Engineer: The target is a minor capsid protein from Bacillota, possibly just one domain of it. Its binding site is made mostly of loops.

Target sequence: MIVTNLYNNVYRMLSNSEAVLNYLQIDSSLLEEELLLLKARKIQKRSKPQNLTEYIPLITFYTPPGGRIDTDNYLVYSTPVVFDVYTTDNVDLAHNISSSLVELFNNKFPIMCGLESYETKFLTAYESSVDQNNVYCFTTVIEFSVTV

Starting 94-residue minibinder: GMSLESLLVYLDKNHPKVNQVVQRQRMIIVKENPGFSKREVYKLWLDKMKSYAENLDDFMELYEKEKGDVEDSKEEIKELLEKVIKVLERILAQ

Analyst: Every structure and outcome here is predicted, not measured. Initially, binder helix 1 rests against target Ile111, helix 2 covers target Phe109 and Tyr118, and helix 3 meets target Glu116.

Engineer: Each round mutates the current lead, the best binder so far. Does p.Asn19Tyr show enhanced affinity over the starting design?

Analyst: Yes, predicted affinity is enhanced. Binder Asn19, in helix 2, has no steady target contact. Tyrosine lies against target Phe109 and Ile111 and hydrogen-bonds to the Phe109 backbone, although binder Tyr42 stops packing against target Glu116. The larger ring probably helps by reaching this hydrophobic patch. The mutation is kept.

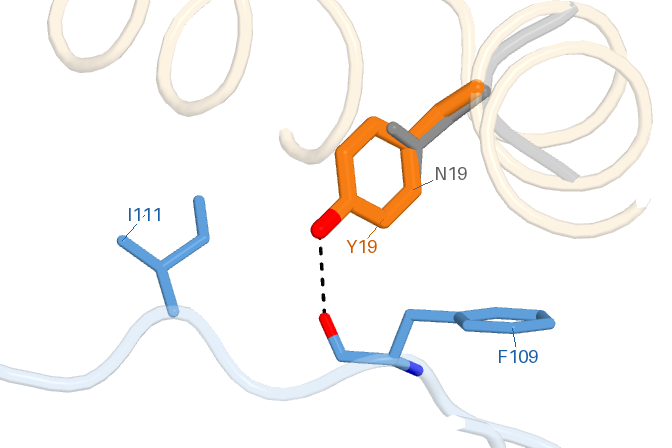
Binder p.Asn19Tyr, old side chain gray and new orange, with target Phe109 and Ile111 in blue. Throughout, dashed lines are the polar contacts of just the one model drawn; the text goes by what most predictions agree on, which may be fewer bonds.

Engineer: Does p.Arg24Lys compromise binding relative to the current lead?

Analyst: No, it is predicted to match it. Lysine keeps this helix 2 position against target Phe109 but loses the salt bridge to target Glu119. Packing gained by binder Val30 and Tyr42 may compensate. Arginine stays.

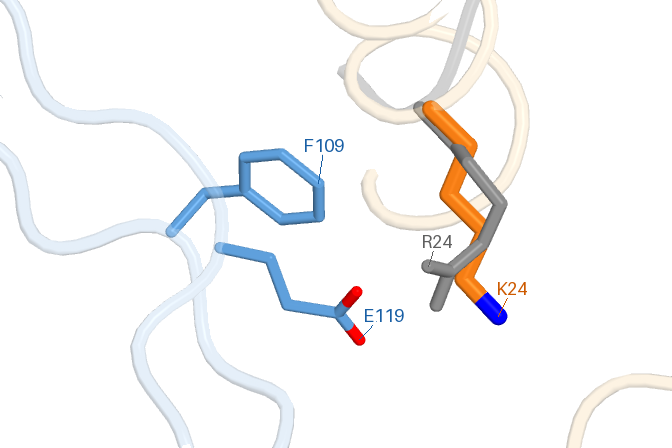
Binder p.Arg24Lys with target Phe109 and Glu119.

Engineer: What happens to binding with p.Arg26Lys?

Analyst: It likely goes down. Binder Arg26, in helix 2, forms a salt bridge with target Glu116, hydrogen-bonds to the target's Ser117 backbone and packs against its Tyr118. Lysine keeps only the bridge in this design, which may explain the drop. It is discarded.

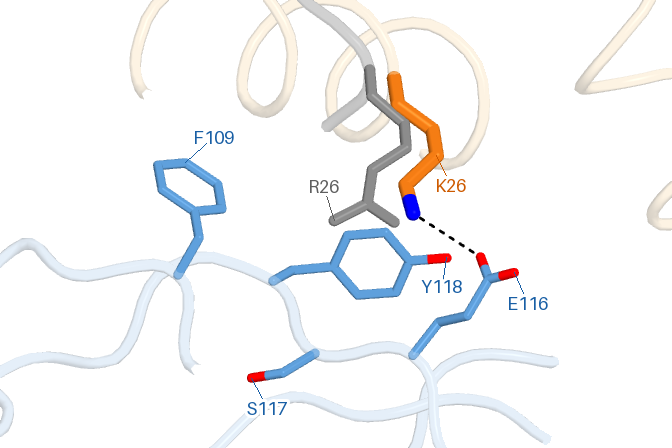
Binder p.Arg26Lys with target Glu116, Ser117 and Tyr118.

Engineer: How would you characterise the impact of p.Met27Ser on the bound state?

Analyst: The modelled bound state is stabilised. Like methionine, serine at this helix 2 position touches target Phe109 and Tyr118, but it trades packing against target Glu119 for a hydrogen bond to that residue's backbone. Binder Val30 now meets target Asn73, binder Pro34 shifts from there to target Asp72, and binder Lys38 bonds to the target's Val148 backbone. A small polar side chain may let the helix settle closer. Serine joins the current lead.

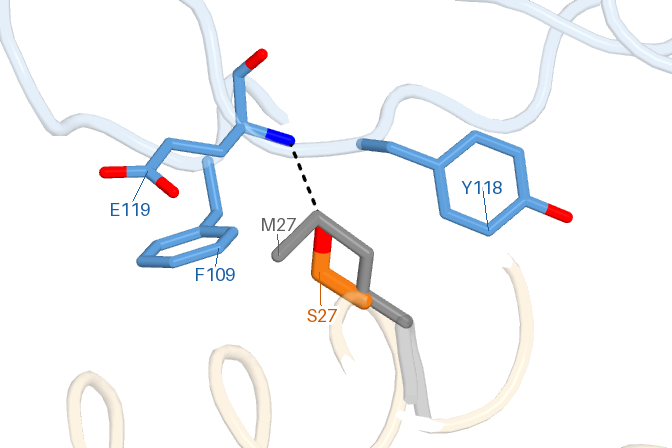
Binder p.Met27Ser with target Phe109, Tyr118 and Glu119.

Engineer: Briefly, what is the expected effect of p.Gln23Met?

Analyst: Essentially none is expected. Glutamine and methionine both reach from helix 2 to target Phe109, plausibly because they are similarly long and flexible. Glutamine remains.

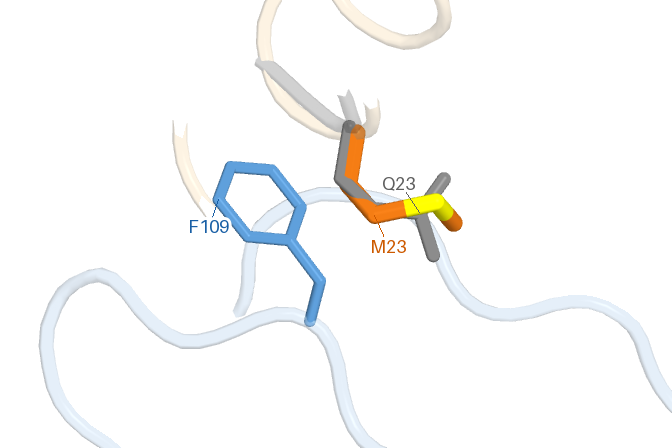
Binder p.Gln23Met with target Phe109.

Engineer: Does p.Gln23Tyr show enhanced affinity over the current lead?

Analyst: No, predicted affinity is greatly diminished. Glutamine rests against target Phe109, whereas the tyrosine variant cannot be placed on the target with confidence. A rigid ring may be too bulky here, but there are no reliable contacts to confirm that. It is dropped.

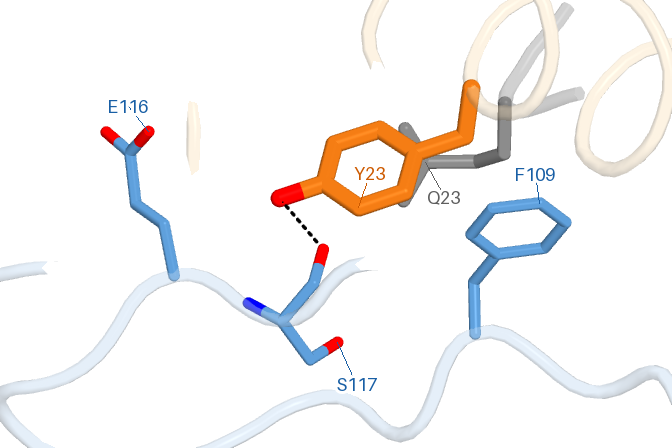
Binder p.Gln23Tyr with target Phe109, Glu116 and Ser117.

Engineer: Do p.Tyr19Val and p.Lys31Glu together compromise binding?

Analyst: Yes, severely, in the prediction. Valine keeps target Ile111 but loses both the packing and the hydrogen bond with target Phe109. Further along helix 2, glutamate removes the like-charge pairing of binder Lys31 with target Lys121, yet finds no steady partner. Elsewhere, binder Glu5 and Gln20 gain contacts while Val9, Arg26 and Ser27 lose some. Losing the ring is a plausible cause, but the two mutations are not separated. Neither is kept.

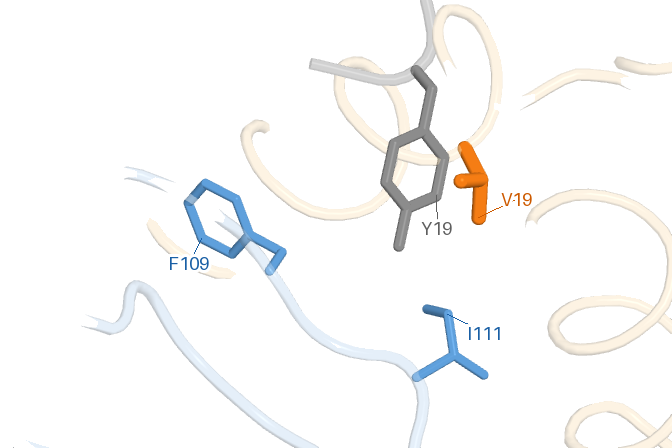
Binder p.Tyr19Val with target Phe109 and Ile111.

Engineer: What happens to binding with p.Leu4Lys and p.Ser37Asp?

Analyst: It likely goes up. In helix 1, binder Leu4 has no steady contact, while lysine just grazes target Glu116. In a binder loop, residue 37 brushes target Leu75 both before and after. Lysine's positive charge may suit the glutamate, but such faint contacts do not really explain the gain, and neither mutation can be credited alone. Both enter the current lead.

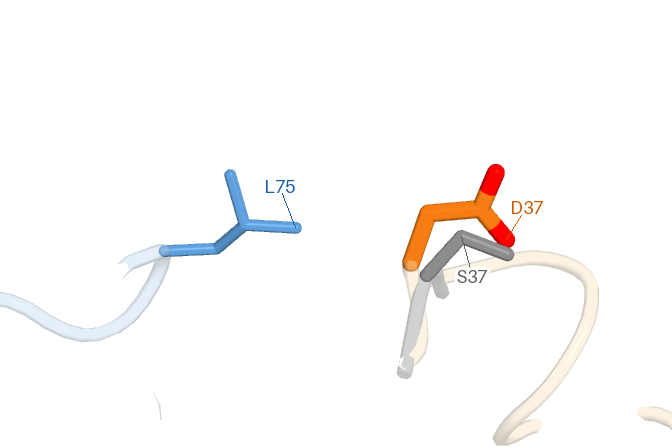
Binder p.Ser37Asp with target Leu75.

Engineer: How do p.Arg24Trp and p.Arg26Gln affect the bound state?

Analyst: The modelled complex is strongly destabilised. Tryptophan still lies against target Phe109 but cannot form the salt bridge to Glu119. Glutamine retains target Tyr118, but has only a hydrogen bond to target Glu116 and loses the Ser117 backbone. Binder Lys38 also loses its bridge to that glutamate. Removing two positive charges beside an acidic stretch probably hurts, though each mutation's share is unknown. Both arginines stay.

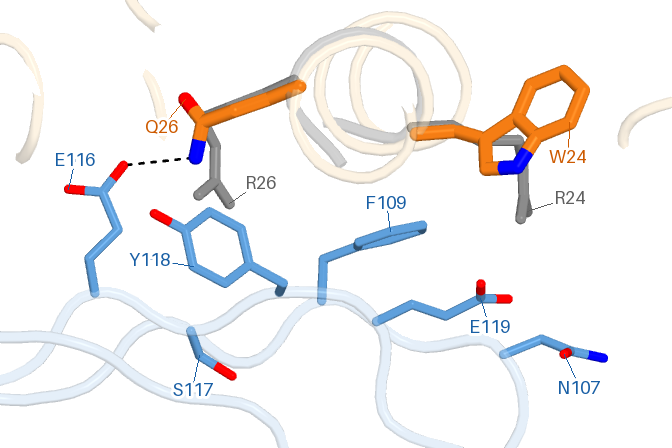
Binder p.Arg24Trp and p.Arg26Gln with target Phe109, Glu116, Ser117, Tyr118 and Glu119.

Engineer: In short, what is the expected effect of p.Arg26Glu?

Analyst: It is expected to diminish binding. Glutamate still touches target Tyr118, but the bond to the target's Ser117 backbone disappears, and the salt bridge with its Glu116 becomes a meeting of negative charges. Repulsion is a likely contributor, and the mutation is set aside.

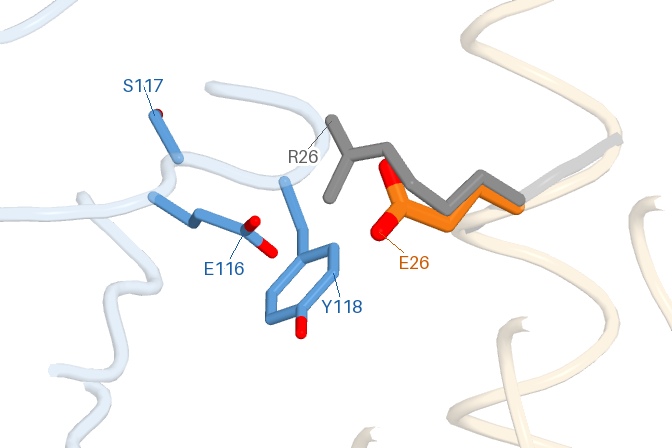
Binder p.Arg26Glu with target Glu116, Ser117 and Tyr118.

Engineer: Does p.Arg26Lys, now made on the current lead, enhance affinity?

Analyst: No, predicted affinity is comparable. This time lysine reproduces arginine's contacts with target Glu116, Ser117 and Tyr118. Binder Asn33 gains a backbone hydrogen bond to target Asn73, while binder Lys38 loses its salt bridge. The mutations adopted since the earlier lysine round may position it better, so tolerance seems to depend on context. Arginine is retained.

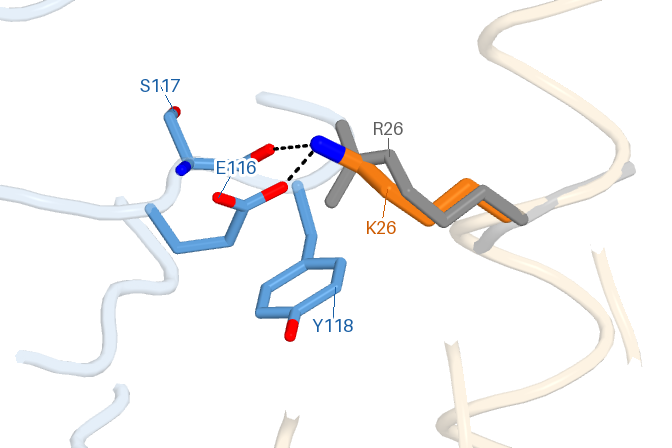
Binder p.Arg26Lys with target Glu116, Ser117 and Tyr118.

Engineer: Do p.Val9Glu and p.Gln23Met compromise binding?

Analyst: Yes, they are predicted to. Binder residue 9, in helix 1, still contacts target Ile111, and residue 23 still contacts target Phe109, though binder Arg26 stops packing against target Glu116. Since p.Gln23Met alone is neutral on an earlier lead, suspicion falls on placing a charge against hydrophobic isoleucine. Neither carries forward.

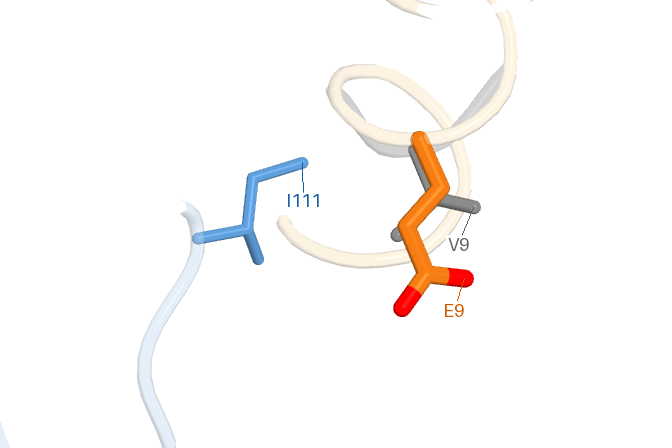
Binder p.Val9Glu with target Ile111.

Engineer: What happens to binding with p.Gln20Met?

Analyst: It likely goes down. Binder Gln20, in helix 2, touches target Phe109 and hydrogen-bonds to the target's Asn107 backbone. Methionine keeps only the packing, and binder Ser27 loses its hold on target Tyr118 and Glu119. That wider disturbance may be the cost. Glutamine stays.

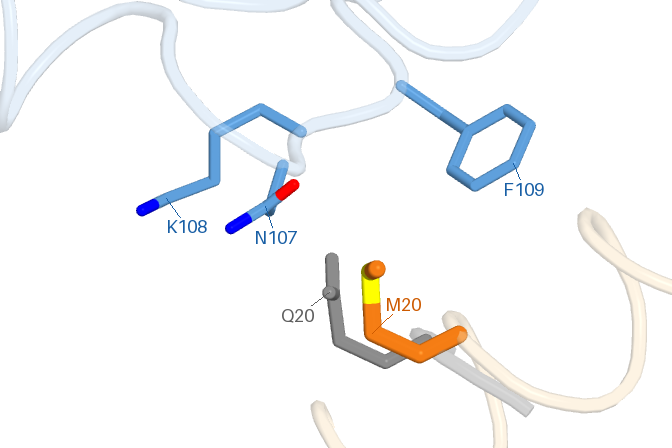
Binder p.Gln20Met with target Asn107, Lys108 and Phe109.

Engineer: How would you characterise the bound state with p.Tyr19Ile and p.Tyr42Asn?

Analyst: It is greatly destabilised in the model. Binder Tyr19 engages target Phe109 and Ile111, while binder Tyr42, in helix 3, packs against and hydrogen-bonds to target Glu116. Neither replacement makes a steady contact, probably for lack of reach. Binder Val30 also lets go of target Asn73, and binder Lys38 loses its salt bridge. The blame cannot be divided, and both tyrosines remain.

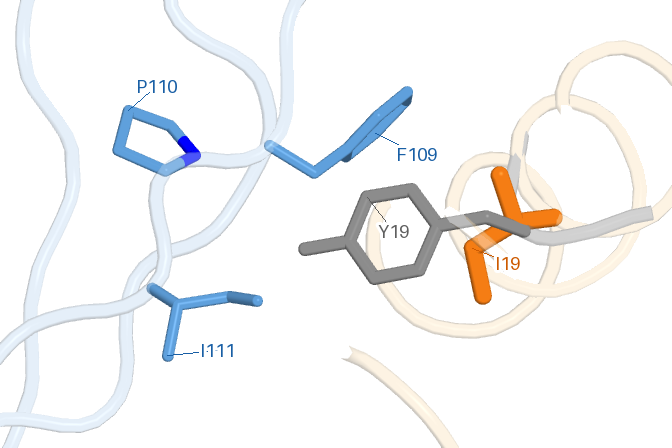
Binder p.Tyr19Ile with target Phe109, Pro110 and Ile111.

Engineer: What is the expected effect of p.Val30Leu with p.Lys38Gly?

Analyst: They are expected to diminish binding sharply. Leucine, in helix 2, keeps target Asn73 and Tyr118 and adds Val76. Glycine gives up lysine's salt bridge to target Glu116 and its bond to the target's Val148 backbone, and may also loosen helix 3. Those losses look the likelier cause, though neither mutation is tested alone. The pair is dropped.

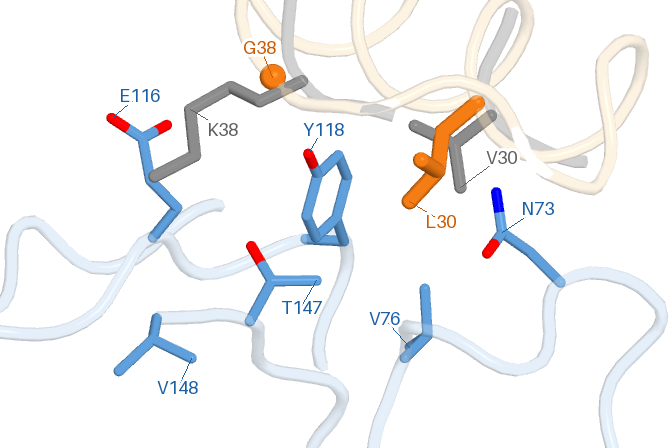
Binder p.Val30Leu and p.Lys38Gly with target Asn73, Val76, Glu116, Tyr118 and Val148.

Engineer: Does p.Gln20Asp show enhanced affinity over the current lead?

Analyst: No, computed affinity is comparable. Aspartate keeps target Phe109 and, like methionine, loses the bond to target Asn107, so that bond seems dispensable. Unlike methionine, it is polar and leaves binder Ser27's contacts intact, which may explain the difference. The current lead stands.

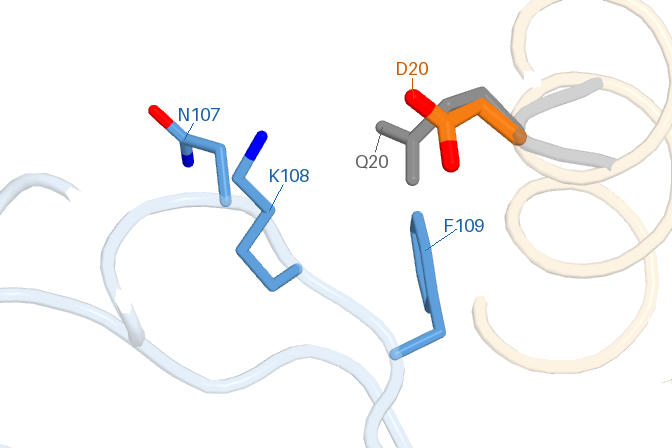
Binder p.Gln20Asp with target Asn107, Lys108 and Phe109.

Engineer: Which design is best overall?

Analyst: The one carrying p.Leu4Lys, p.Asn19Tyr, p.Met27Ser and p.Ser37Asp. It is predicted to bind far better than the start, with a confidently modelled interface.

Its sequence: GMSKESLLVYLDKNHPKVYQVVQRQRSIIVKENPGFDKREVYKLWLDKMKSYAENLDDFMELYEKEKGDVEDSKEEIKELLEKVIKVLERILAQ

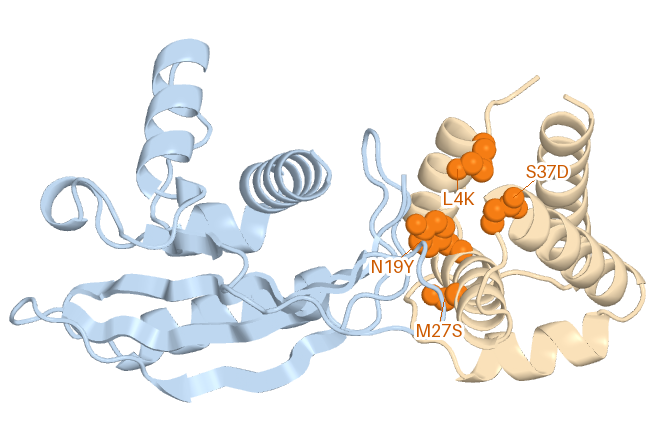
The final complex, target pale blue and binder pale orange, with side chains that differ from the start as orange spheres.

Engineer: What does this target want from a binder?

Analyst: The predictions favor an interface carried by helix 2. Over target Phe109 and Ile111, they favor tyrosine at binder position 19, a polar residue at 20, a flexible one at 23 and probably a hydrophobic one at 9. Along target Glu116 to Glu119, they favor a positive side chain at binder position 26, most dependably arginine, and a small hydrogen-bonding serine at 27, with arginine or lysine at 24. Binder Lys38 and Tyr42 appear worth keeping, as do Lys4 and Asp37, though that evidence comes from paired mutations.

They disfavor tyrosine at binder position 23, methionine at 20 and negative charge at 26. Less certainly, they also disfavor a charge at 9, short branched residues at 19, and stripping positive charges from beside the target's glutamates.